# Designing a nanobody against KhpA

The starting design is a 120-residue nanobody (VHH) that finds no reliable pose when modelled with its target, the bacterial RNA-binding protein KhpA.

Target sequence: MNELRELIEYIVKALVDNPEKVEVKEIAGEKSIIYELKVGEGDLGKVIGKEGRTAKAVRTIITAAAMKQGKRTVLEILE

Starting design: QVQLQESGGGSVQAGGSLRLSCVASGSIRKIYLMDWYRQAPGKQRELVAGIEVGGGTKYGDFVKGRFTISRDNAKNTVYLQMDSLKPEDTAVYYCAATGRIGGTEIEEYWGHGTQVTVSS

In silico complex, binder last:
């Protein structure tokens, strides 16, 4: 079970109007893990937030949670 | 085909500065990470600095604020400003990238390396 993918999903679902449309895909490489986030129409701004502050906060949490995995992690928010 | 080209290496006295550049070229749909690694003779390759697509940066513990990574997304270029260089920083410095060419697969690429030599 991938706790980090589920954590991202949980946080984002709490932020948006259409939680059922939230998708988080994990793509793992040798040195990195990429999380691709897709949200429902109209919800992108809720995830990004004013001046990008919400997205920055989410990325900060994800980076901290990923430190024990020893890999580089990236959250890509798909538009 | 993706290619990474490092530049800016060379010789400098202790306390000096160098600026490394890495340009990514080729058929790249998306670059997620661009990193600098280094390897000195007889040692394992270690992360120096990295920058992700969202702007987040990471540095190796030995950097101690002496190096700064930055990027120019329009040019697919990453820079490593290295200040207060020490003889211990002598190594071959490699650019590495994690990206996507197409489809759903990611690929990881390495440059050929550039020599940095710091003399006392």
């Amino acid at each position: 079970m991938n706790e980090l993918r589920e954590l991202i999903e949980y946080i984002v679902k709490a932020l948006v109007d259409n939680p059922e449309k939230v998708e988080v895909k994990e793509i793992a490489g040798e040195k990195s893990i990429i999380y691709e986030l897709k949200v429902g129409e109209g919800d992108l701004g809720k995830v990004i937030g004013k001046e990008g502050r919400t997205a920055k906060a989410v990325r900060t949490i994800i980076t901290a949670a990923a430190m024990k995995q020893g890999k580089r992690t990236v959250l890509e928010i798909l538009e | 085909q993706v290619q990474l080209q490092e530049s800016g290496g060379g010789s400098v006295q202790a306390g000096g500065s160098l600026r490394l550049s890495c340009v990514a070229s080729g058929s790249i749909r998306k670059i997620y990470l661009m990193d600098w690694y280094r390897q000195a003779p007889g040692k394992q390759r270690e992360l120096v600095a990295g920058i992700e697509v969202g702007g987040g940066t990471k540095y190796g513990d030995f950097v101690k604020g002496r190096f700064t990574i930055s990027r120019d997304n329009a040019k697919n270029t990453v820079y490593l400003q290295m200040d207060s260089l020490k003889p211990e920083d002598t190594a071959v410095y490699y650019c590495a990238a994690t990206g996507r060419i197409g489809g759903t697969e990611i690929e990881e690429y390495w440059g050929h390396g550039t020599q940095v030599t710091v003399s006392s």

All structures here are predicted, and each mutation's effect is computed from them rather than measured. Residues are numbered sequentially along each chain, not by an antibody scheme. Mutations are always in the binder.

## Round 1: V53->I

V53->I lengthens a CDR2 side chain that has no assignable contacts in the unsettled starting complex. After the mutation, predicted affinity is about the same, and the starting design stays. The isoleucine only grazes target V74 and E76, probably too lightly to matter.

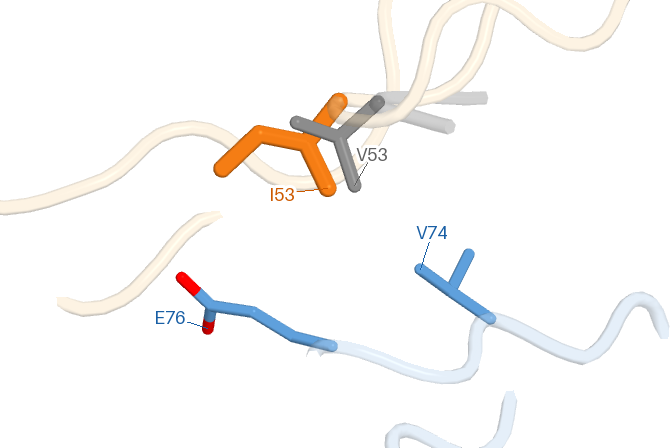
V53->I beside target V74 and E76, with the old side chain in gray, the new one in orange and target residues in blue. These views use one predicted model apiece and draw its polar contacts as dashes; the text goes by what most predictions agree on, which may be fewer bonds.

## Round 2: K58->V

K58->V replaces a long, positive CDR2 side chain, also without defined contacts, with a short hydrophobic one. This binder is computed to bind far more favorably than the starting design and becomes the best design so far.

V58 packs against target M67 and R72. Valine plausibly suits the methionine and the arginine's hydrocarbon stem, whereas lysine would bring a like charge close to that arginine.

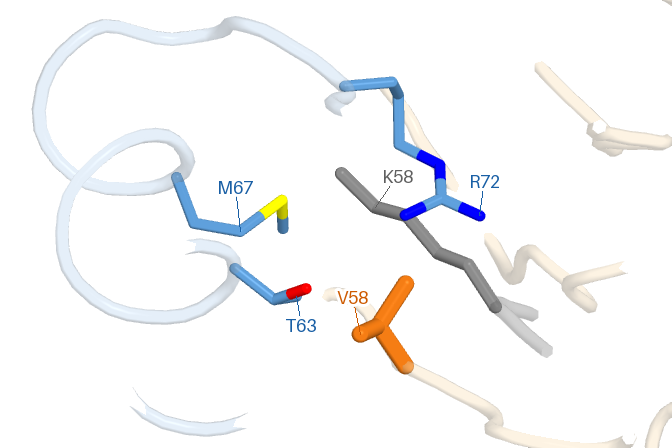
K58->V with target T63, M67 and R72.

## Round 3: Y32->W/T104->Y

In CDR1, Y32 rests on target I34, V74 and E76 and hydrogen-bonds to that glutamate. In CDR3, T104 just brushes target I27. The Y32->W/T104->Y variant is predicted to bind less favorably than the best design so far and is dropped.

W32 keeps the packing without the hydrogen bond, and Y104 adds little. Binder R100 loses target I34 and its salt bridge to target E76, while binder I106 leaves target S32. The lost polar contacts may explain the decline, but the two mutations cannot be separated.

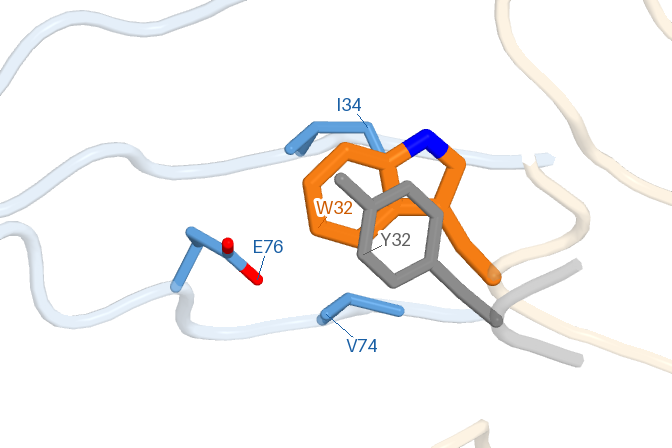
Y32->W with target I34, V74 and E76.

## Round 4: G50->Y

G50->Y adds a ring where a CDR2 glycine hardly reaches target R72. After the mutation, predicted affinity is much lower, so glycine stays.

Y50 lies against target R72, and binder Y37 and E52 gain contacts. However, binder Y32 trades target E76 for E36, and binder L47 leaves target M67. The added bulk seems to disturb the surrounding fit.

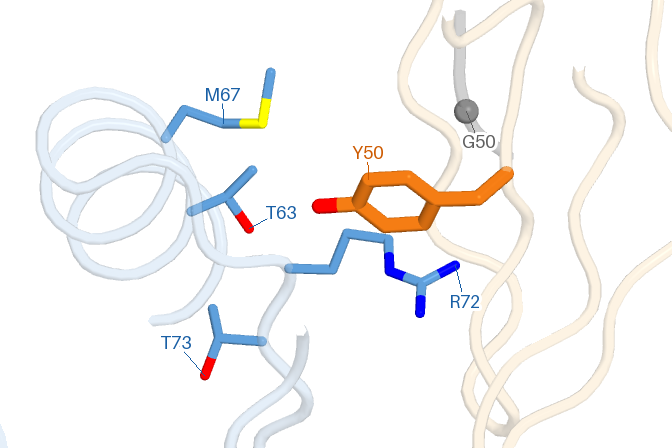
G50->Y with target T63, M67, R72 and T73.

## Round 5: L33->T

L33->T puts a smaller, polar residue in place of a CDR1 leucine that sits on target R72 and V74. Computationally, this binder compares unfavorably with the best design so far and is set aside.

T33 keeps only target R72. Binder L47 and I106 lose their packing on target R72 and I27, respectively. Binder E52 gains a salt bridge to target R72 and binder V58 reaches target T63, but these apparently do not offset the lost packing.

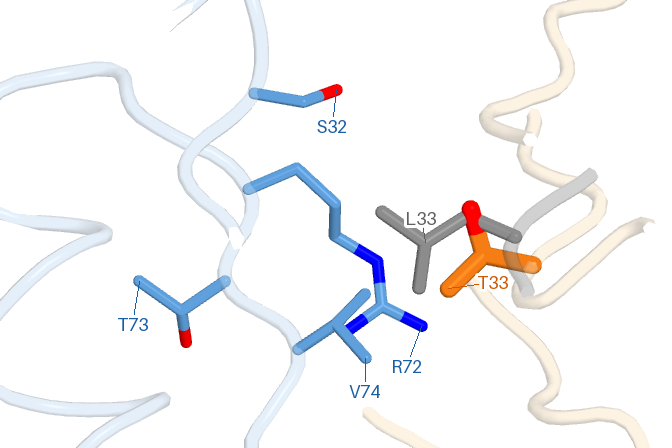
L33->T with target S32, R72, T73 and V74.

## Round 6: L33->Y/T98->S

L33->Y enlarges the residue facing target R72 and V74. T98->S trims a CDR3 threonine that packs against and hydrogen-bonds to target S32. The variant is predicted to bind far less favorably than the best design so far, and neither mutation is kept.

The complex no longer has a dependable pose, so contacts offer no explanation. Crowding by the ring and loss of the threonine's methyl group are both possible causes.

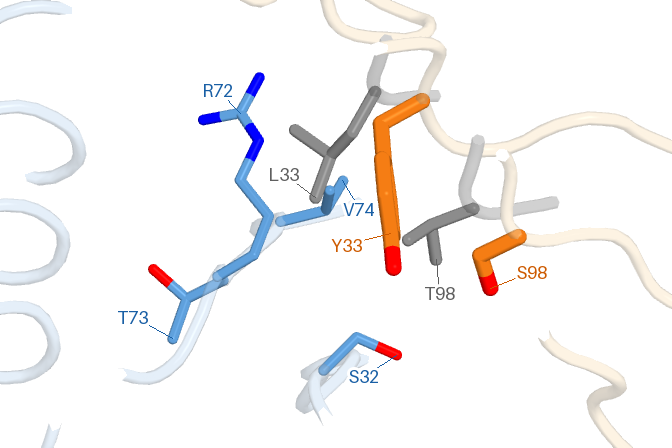
L33->Y/T98->S with target S32, R72, T73 and V74.

## Round 7: D35->N

D35->N neutralizes a CDR1 aspartate that lies against target R72 and forms a salt bridge with it. After the mutation, predicted affinity is much lower, and aspartate stays.

N35 offers the arginine only a hydrogen bond. Binder R100 also loses target I34 and E76, and binder I106 loses target S32. Because asparagine is nearly the same size as aspartate, the missing charge is the likely cause.

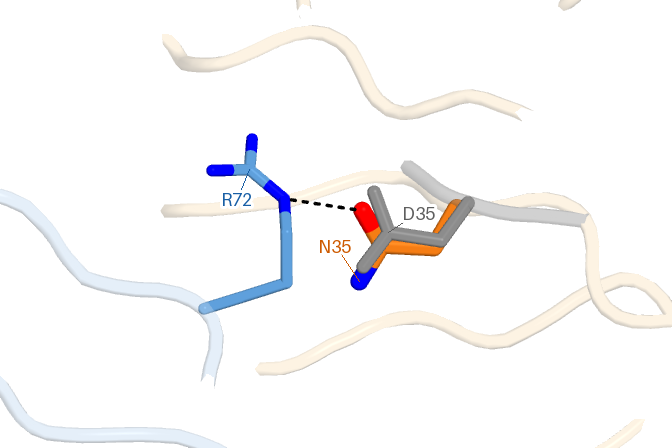
D35->N with target R72.

## Round 8: L33->V

L33->V shortens the side chain on target R72 and V74 while keeping it hydrophobic. This binder is computed to bind far less favorably than the best design so far and is discarded.

V33 still touches both residues, though binder L47 comes off target R72, as it does with threonine. Leucine's length may support the local packing, but the contacts do not explain why valine costs more than threonine.

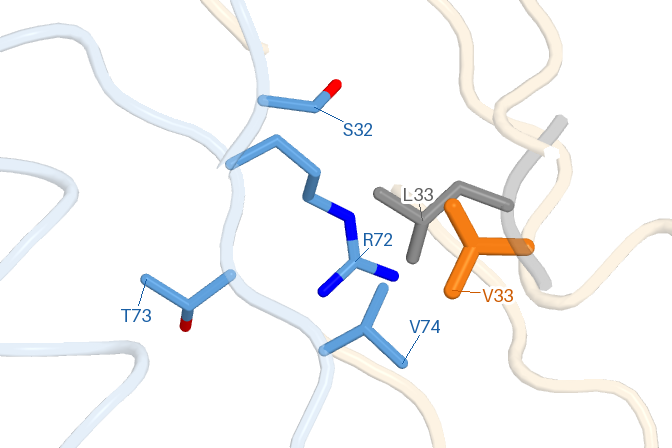
L33->V with target S32, R72, T73 and V74.

## Round 9: D35->E

D35->E lengthens the salt-bridge partner of target R72 by a methylene group. From simulations of the complex, the variant is expected to bind far less favorably than the best design so far and is dropped.

No reliable pose emerges. Since the charge is preserved, the result suggests that the carboxylate also has to sit at aspartate's shorter reach.

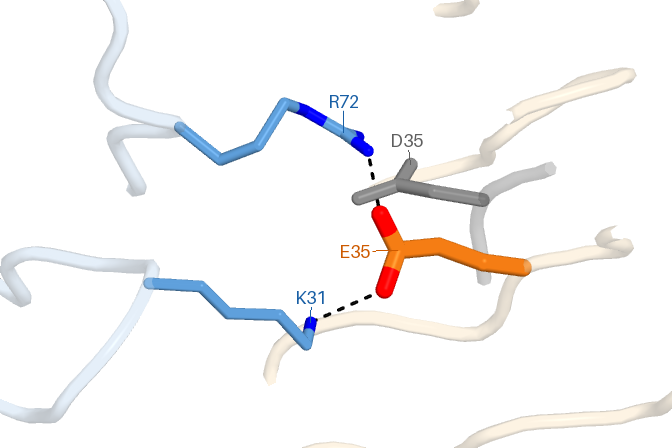
D35->E with target K31 and R72.

## Round 10: E108->D

E108->D shortens a CDR3 glutamate lying along the target loop of G29, E30 and K31, near the like charge of E30. The glutamate hydrogen-bonds to the target backbone at E30, K31 and S32, and to the serine's side chain. After the mutation, predicted affinity is about the same, so E108 stays.

D108 keeps the hydrogen bonds and avoids the like charge, but packs only against target K31, and binder R100 slips off target I34. Reduced repulsion may balance reduced packing.

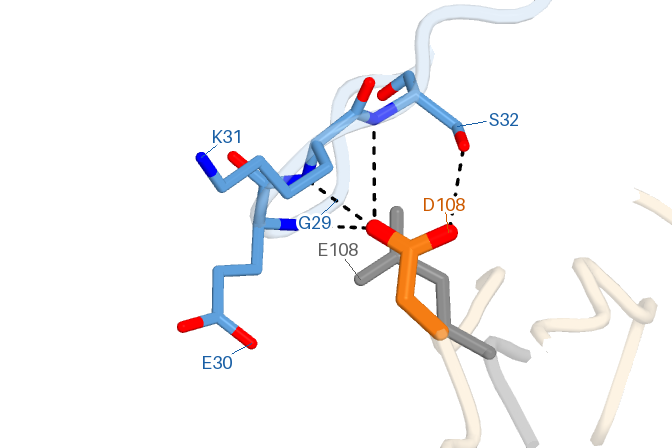
E108->D with target G29, E30, K31 and S32.

## Round 11: I106->L/E108->I

I106->L reshapes a CDR3 residue covering target I27, A28, G29, S32 and I34. E108->I removes the carboxylate bonded to target E30, K31 and S32. Computationally, this binder compares very unfavorably with the best design so far, and neither mutation is kept.

L106 retains target I27, G29 and I34, while I108 makes no lasting contact. Elsewhere, binder Y32 switches its hydrogen bond from target E76 to E36, and packing around target M67 and R72 thins. Losing the loop hydrogen bonds is a plausible cause, though either mutation could contribute.

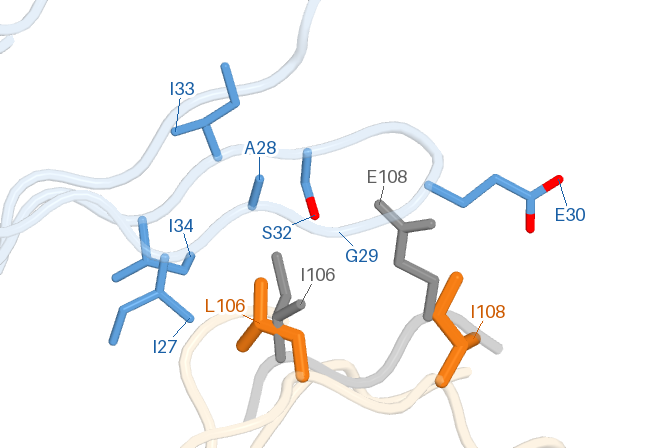
I106->L/E108->I with target I27, A28, G29, E30, S32 and I34.

## Round 12: L33->F/R100->K

L33 faces target R72 and V74, while R100 in CDR3 rests on target I34 and forms salt bridges with target E36 and E76. The L33->F/R100->K variant is predicted to bind far less favorably than the best design so far and is discarded.

K100 preserves the arginine's contacts. F33 touches target S32 and R72 but not V74, and binder E52 gains a salt bridge to target R72. A ring may fit poorly at position 33, although here, as in round 6, it comes with a second mutation.

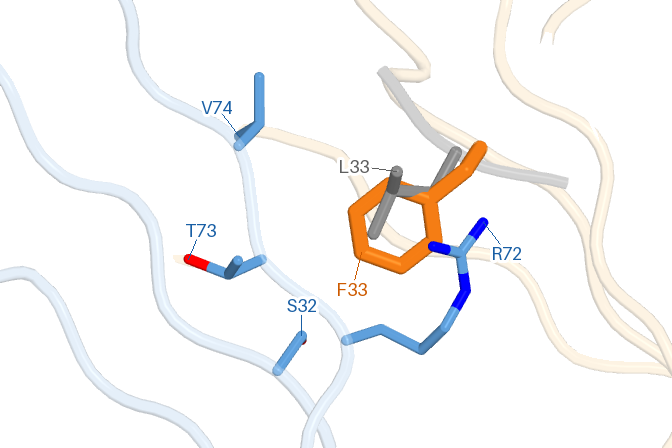
L33->F with target S32, R72, T73 and V74.

## Round 13: Y32->S/V58->Y

Y32->S removes the ring covering target I34, V74 and E76, and V58->Y enlarges the residue on target M67 and R72. After these mutations, predicted affinity is lower, and both are dropped.

The binder's new serine still touches target V74 and hydrogen-bonds to target E76, but no longer reaches target I34. Y58 keeps target M67 and exchanges R72 for T63. Reduced packing on the target's strands, at either site, could account for the decline.

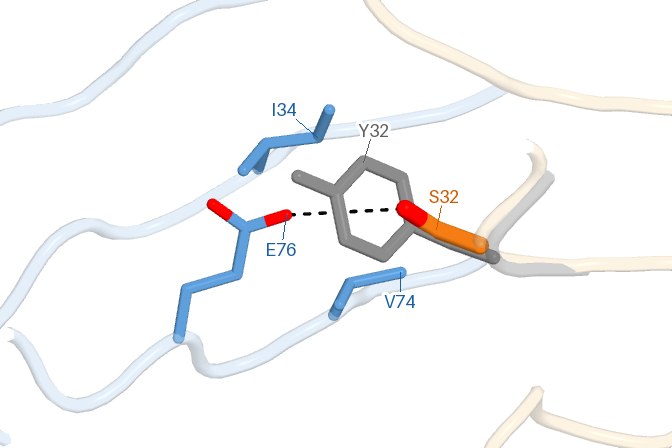
Y32->S with target I34, V74 and E76.

## Round 14: D35->S

D35->S replaces the carboxylate paired with target R72 with a small hydroxyl group. This binder is computed to bind far less favorably than the best design so far, so D35 stays.

The pose becomes uncertain. Together with the asparagine and glutamate variants, this suggests that the site needs both the charge and the length of aspartate.

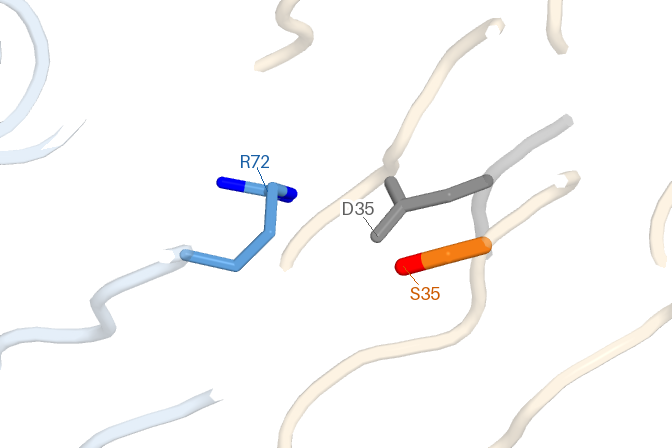
D35->S with target R72.

## Round 15: L33->I/G56->L

L33->I moves the branch point of the side chain on target R72 and V74. G56->L replaces a CDR2 glycine that has no consistent target contact. The variant is predicted to bind more favorably than the best design so far and takes its place, with both mutations joining V58.

Binder I33 keeps leucine's partners and adds target T73, while L56 reaches target T63 on a helix. Broader nonpolar packing probably helps, but neither mutation can be credited alone.

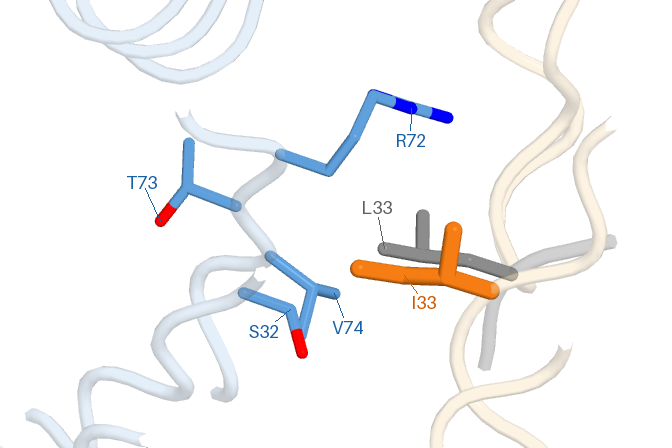
L33->I with target S32, R72, T73 and V74.

## Round 16: G50->Q/V58->Y

G50->Q/V58->Y enlarges both the glycine skimming target R72 and the valine on target M67 and R72. After these mutations, predicted affinity is much lower, and neither is kept.

The binder shifts on the target. Q50 hydrogen-bonds to target R72, but Y58 merely brushes target T63. Binder Y32 loses target V74 and its hydrogen bond to target E76, and binder I33 leaves target T73. As in rounds 4 and 13, larger residues here seem hard to accommodate.

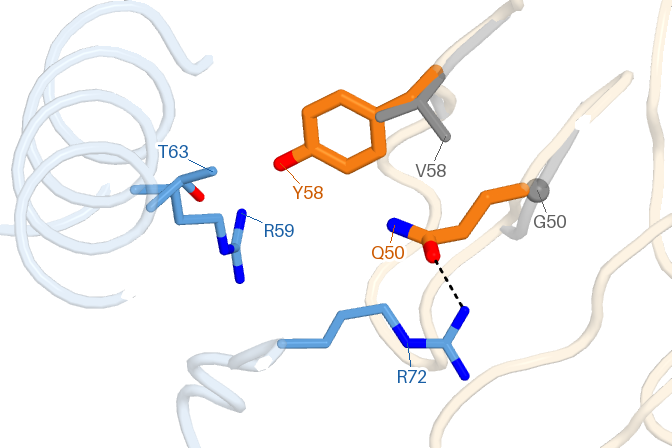
G50->Q/V58->Y with target R59, T63 and R72, the old binder overlaid on the new pose.

## Round 17: G54->F

G54->F places an aromatic ring at a CDR2 position with no stable target contact. Computationally, this binder compares favorably with the best design so far and replaces it.

F54 packs against target R59, V74 and E76, spanning helix and strand. The ring likely extends the interface by covering the valine and the nonpolar stems of the charged residues.

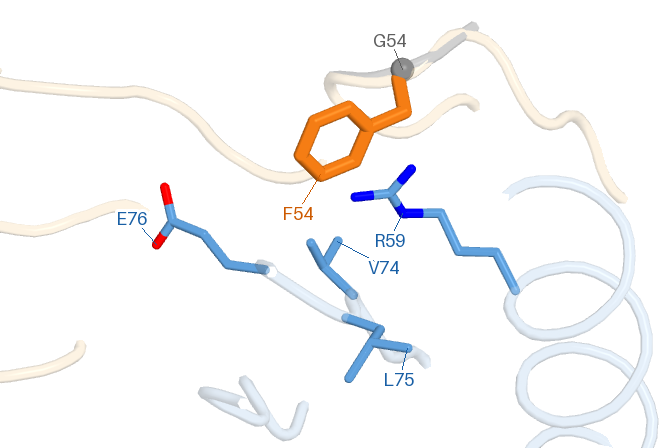
G54->F with target R59, V74, L75 and E76.

## The final design

The best design overall carries L33->I/G54->F/G56->L/K58->V. It has a confidently modelled interface and is predicted to bind far better than the start. In this complex, binder L56 rests on target R59 rather than T63, and binder K30 forms a salt bridge with target E76.

Final sequence: QVQLQESGGGSVQAGGSLRLSCVASGSIRKIYIMDWYRQAPGKQRELVAGIEVFGLTVYGDFVKGRFTISRDNAKNTVYLQMDSLKPEDTAVYYCAATGRIGGTEIEEYWGHGTQVTVSS

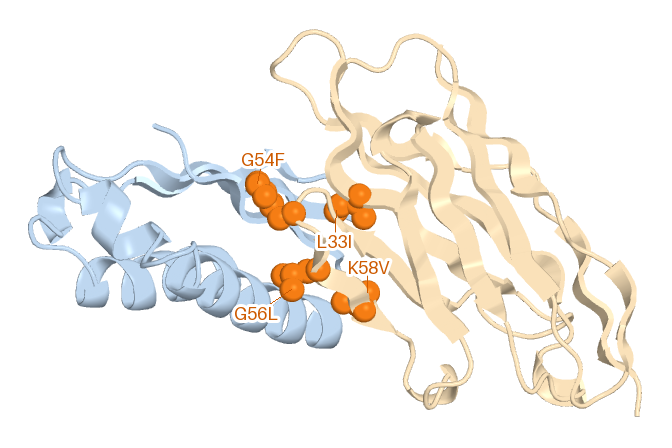
The whole final complex, with the target in pale blue, the binder in pale orange and the side chains that differ from the start as orange spheres.

## What KhpA wants from a binder

The predictions favor a close fit around target R72. On the binder, that means aspartate at 35 for the salt bridge, isoleucine or leucine at 33, and a compact hydrophobic valine at 58, which joins framework L47 in covering target M67 and R72.

Along the target's strands, they favor binder Y32, whose ring packs while its hydroxyl can bond to target E76, and a positive residue at binder position 100 facing target E36. The target segment from I27 to S32 is held by binder T98, I106 and an acidic residue at 108, where glutamate and aspartate do about equally well. Added hydrophobic bulk is favored at binder position 54, and possibly at 56, which is tested only in a pair.

The predictions argue against changing the charge or length of binder D35, shortening position 33 or filling position 50 with a large side chain. Paired mutations also caution against rings at 33 or 58, replacing Y32 and making 108 hydrophobic. The favored designs add packing while preserving the polar contacts with target R72, E76 and the loop backbone.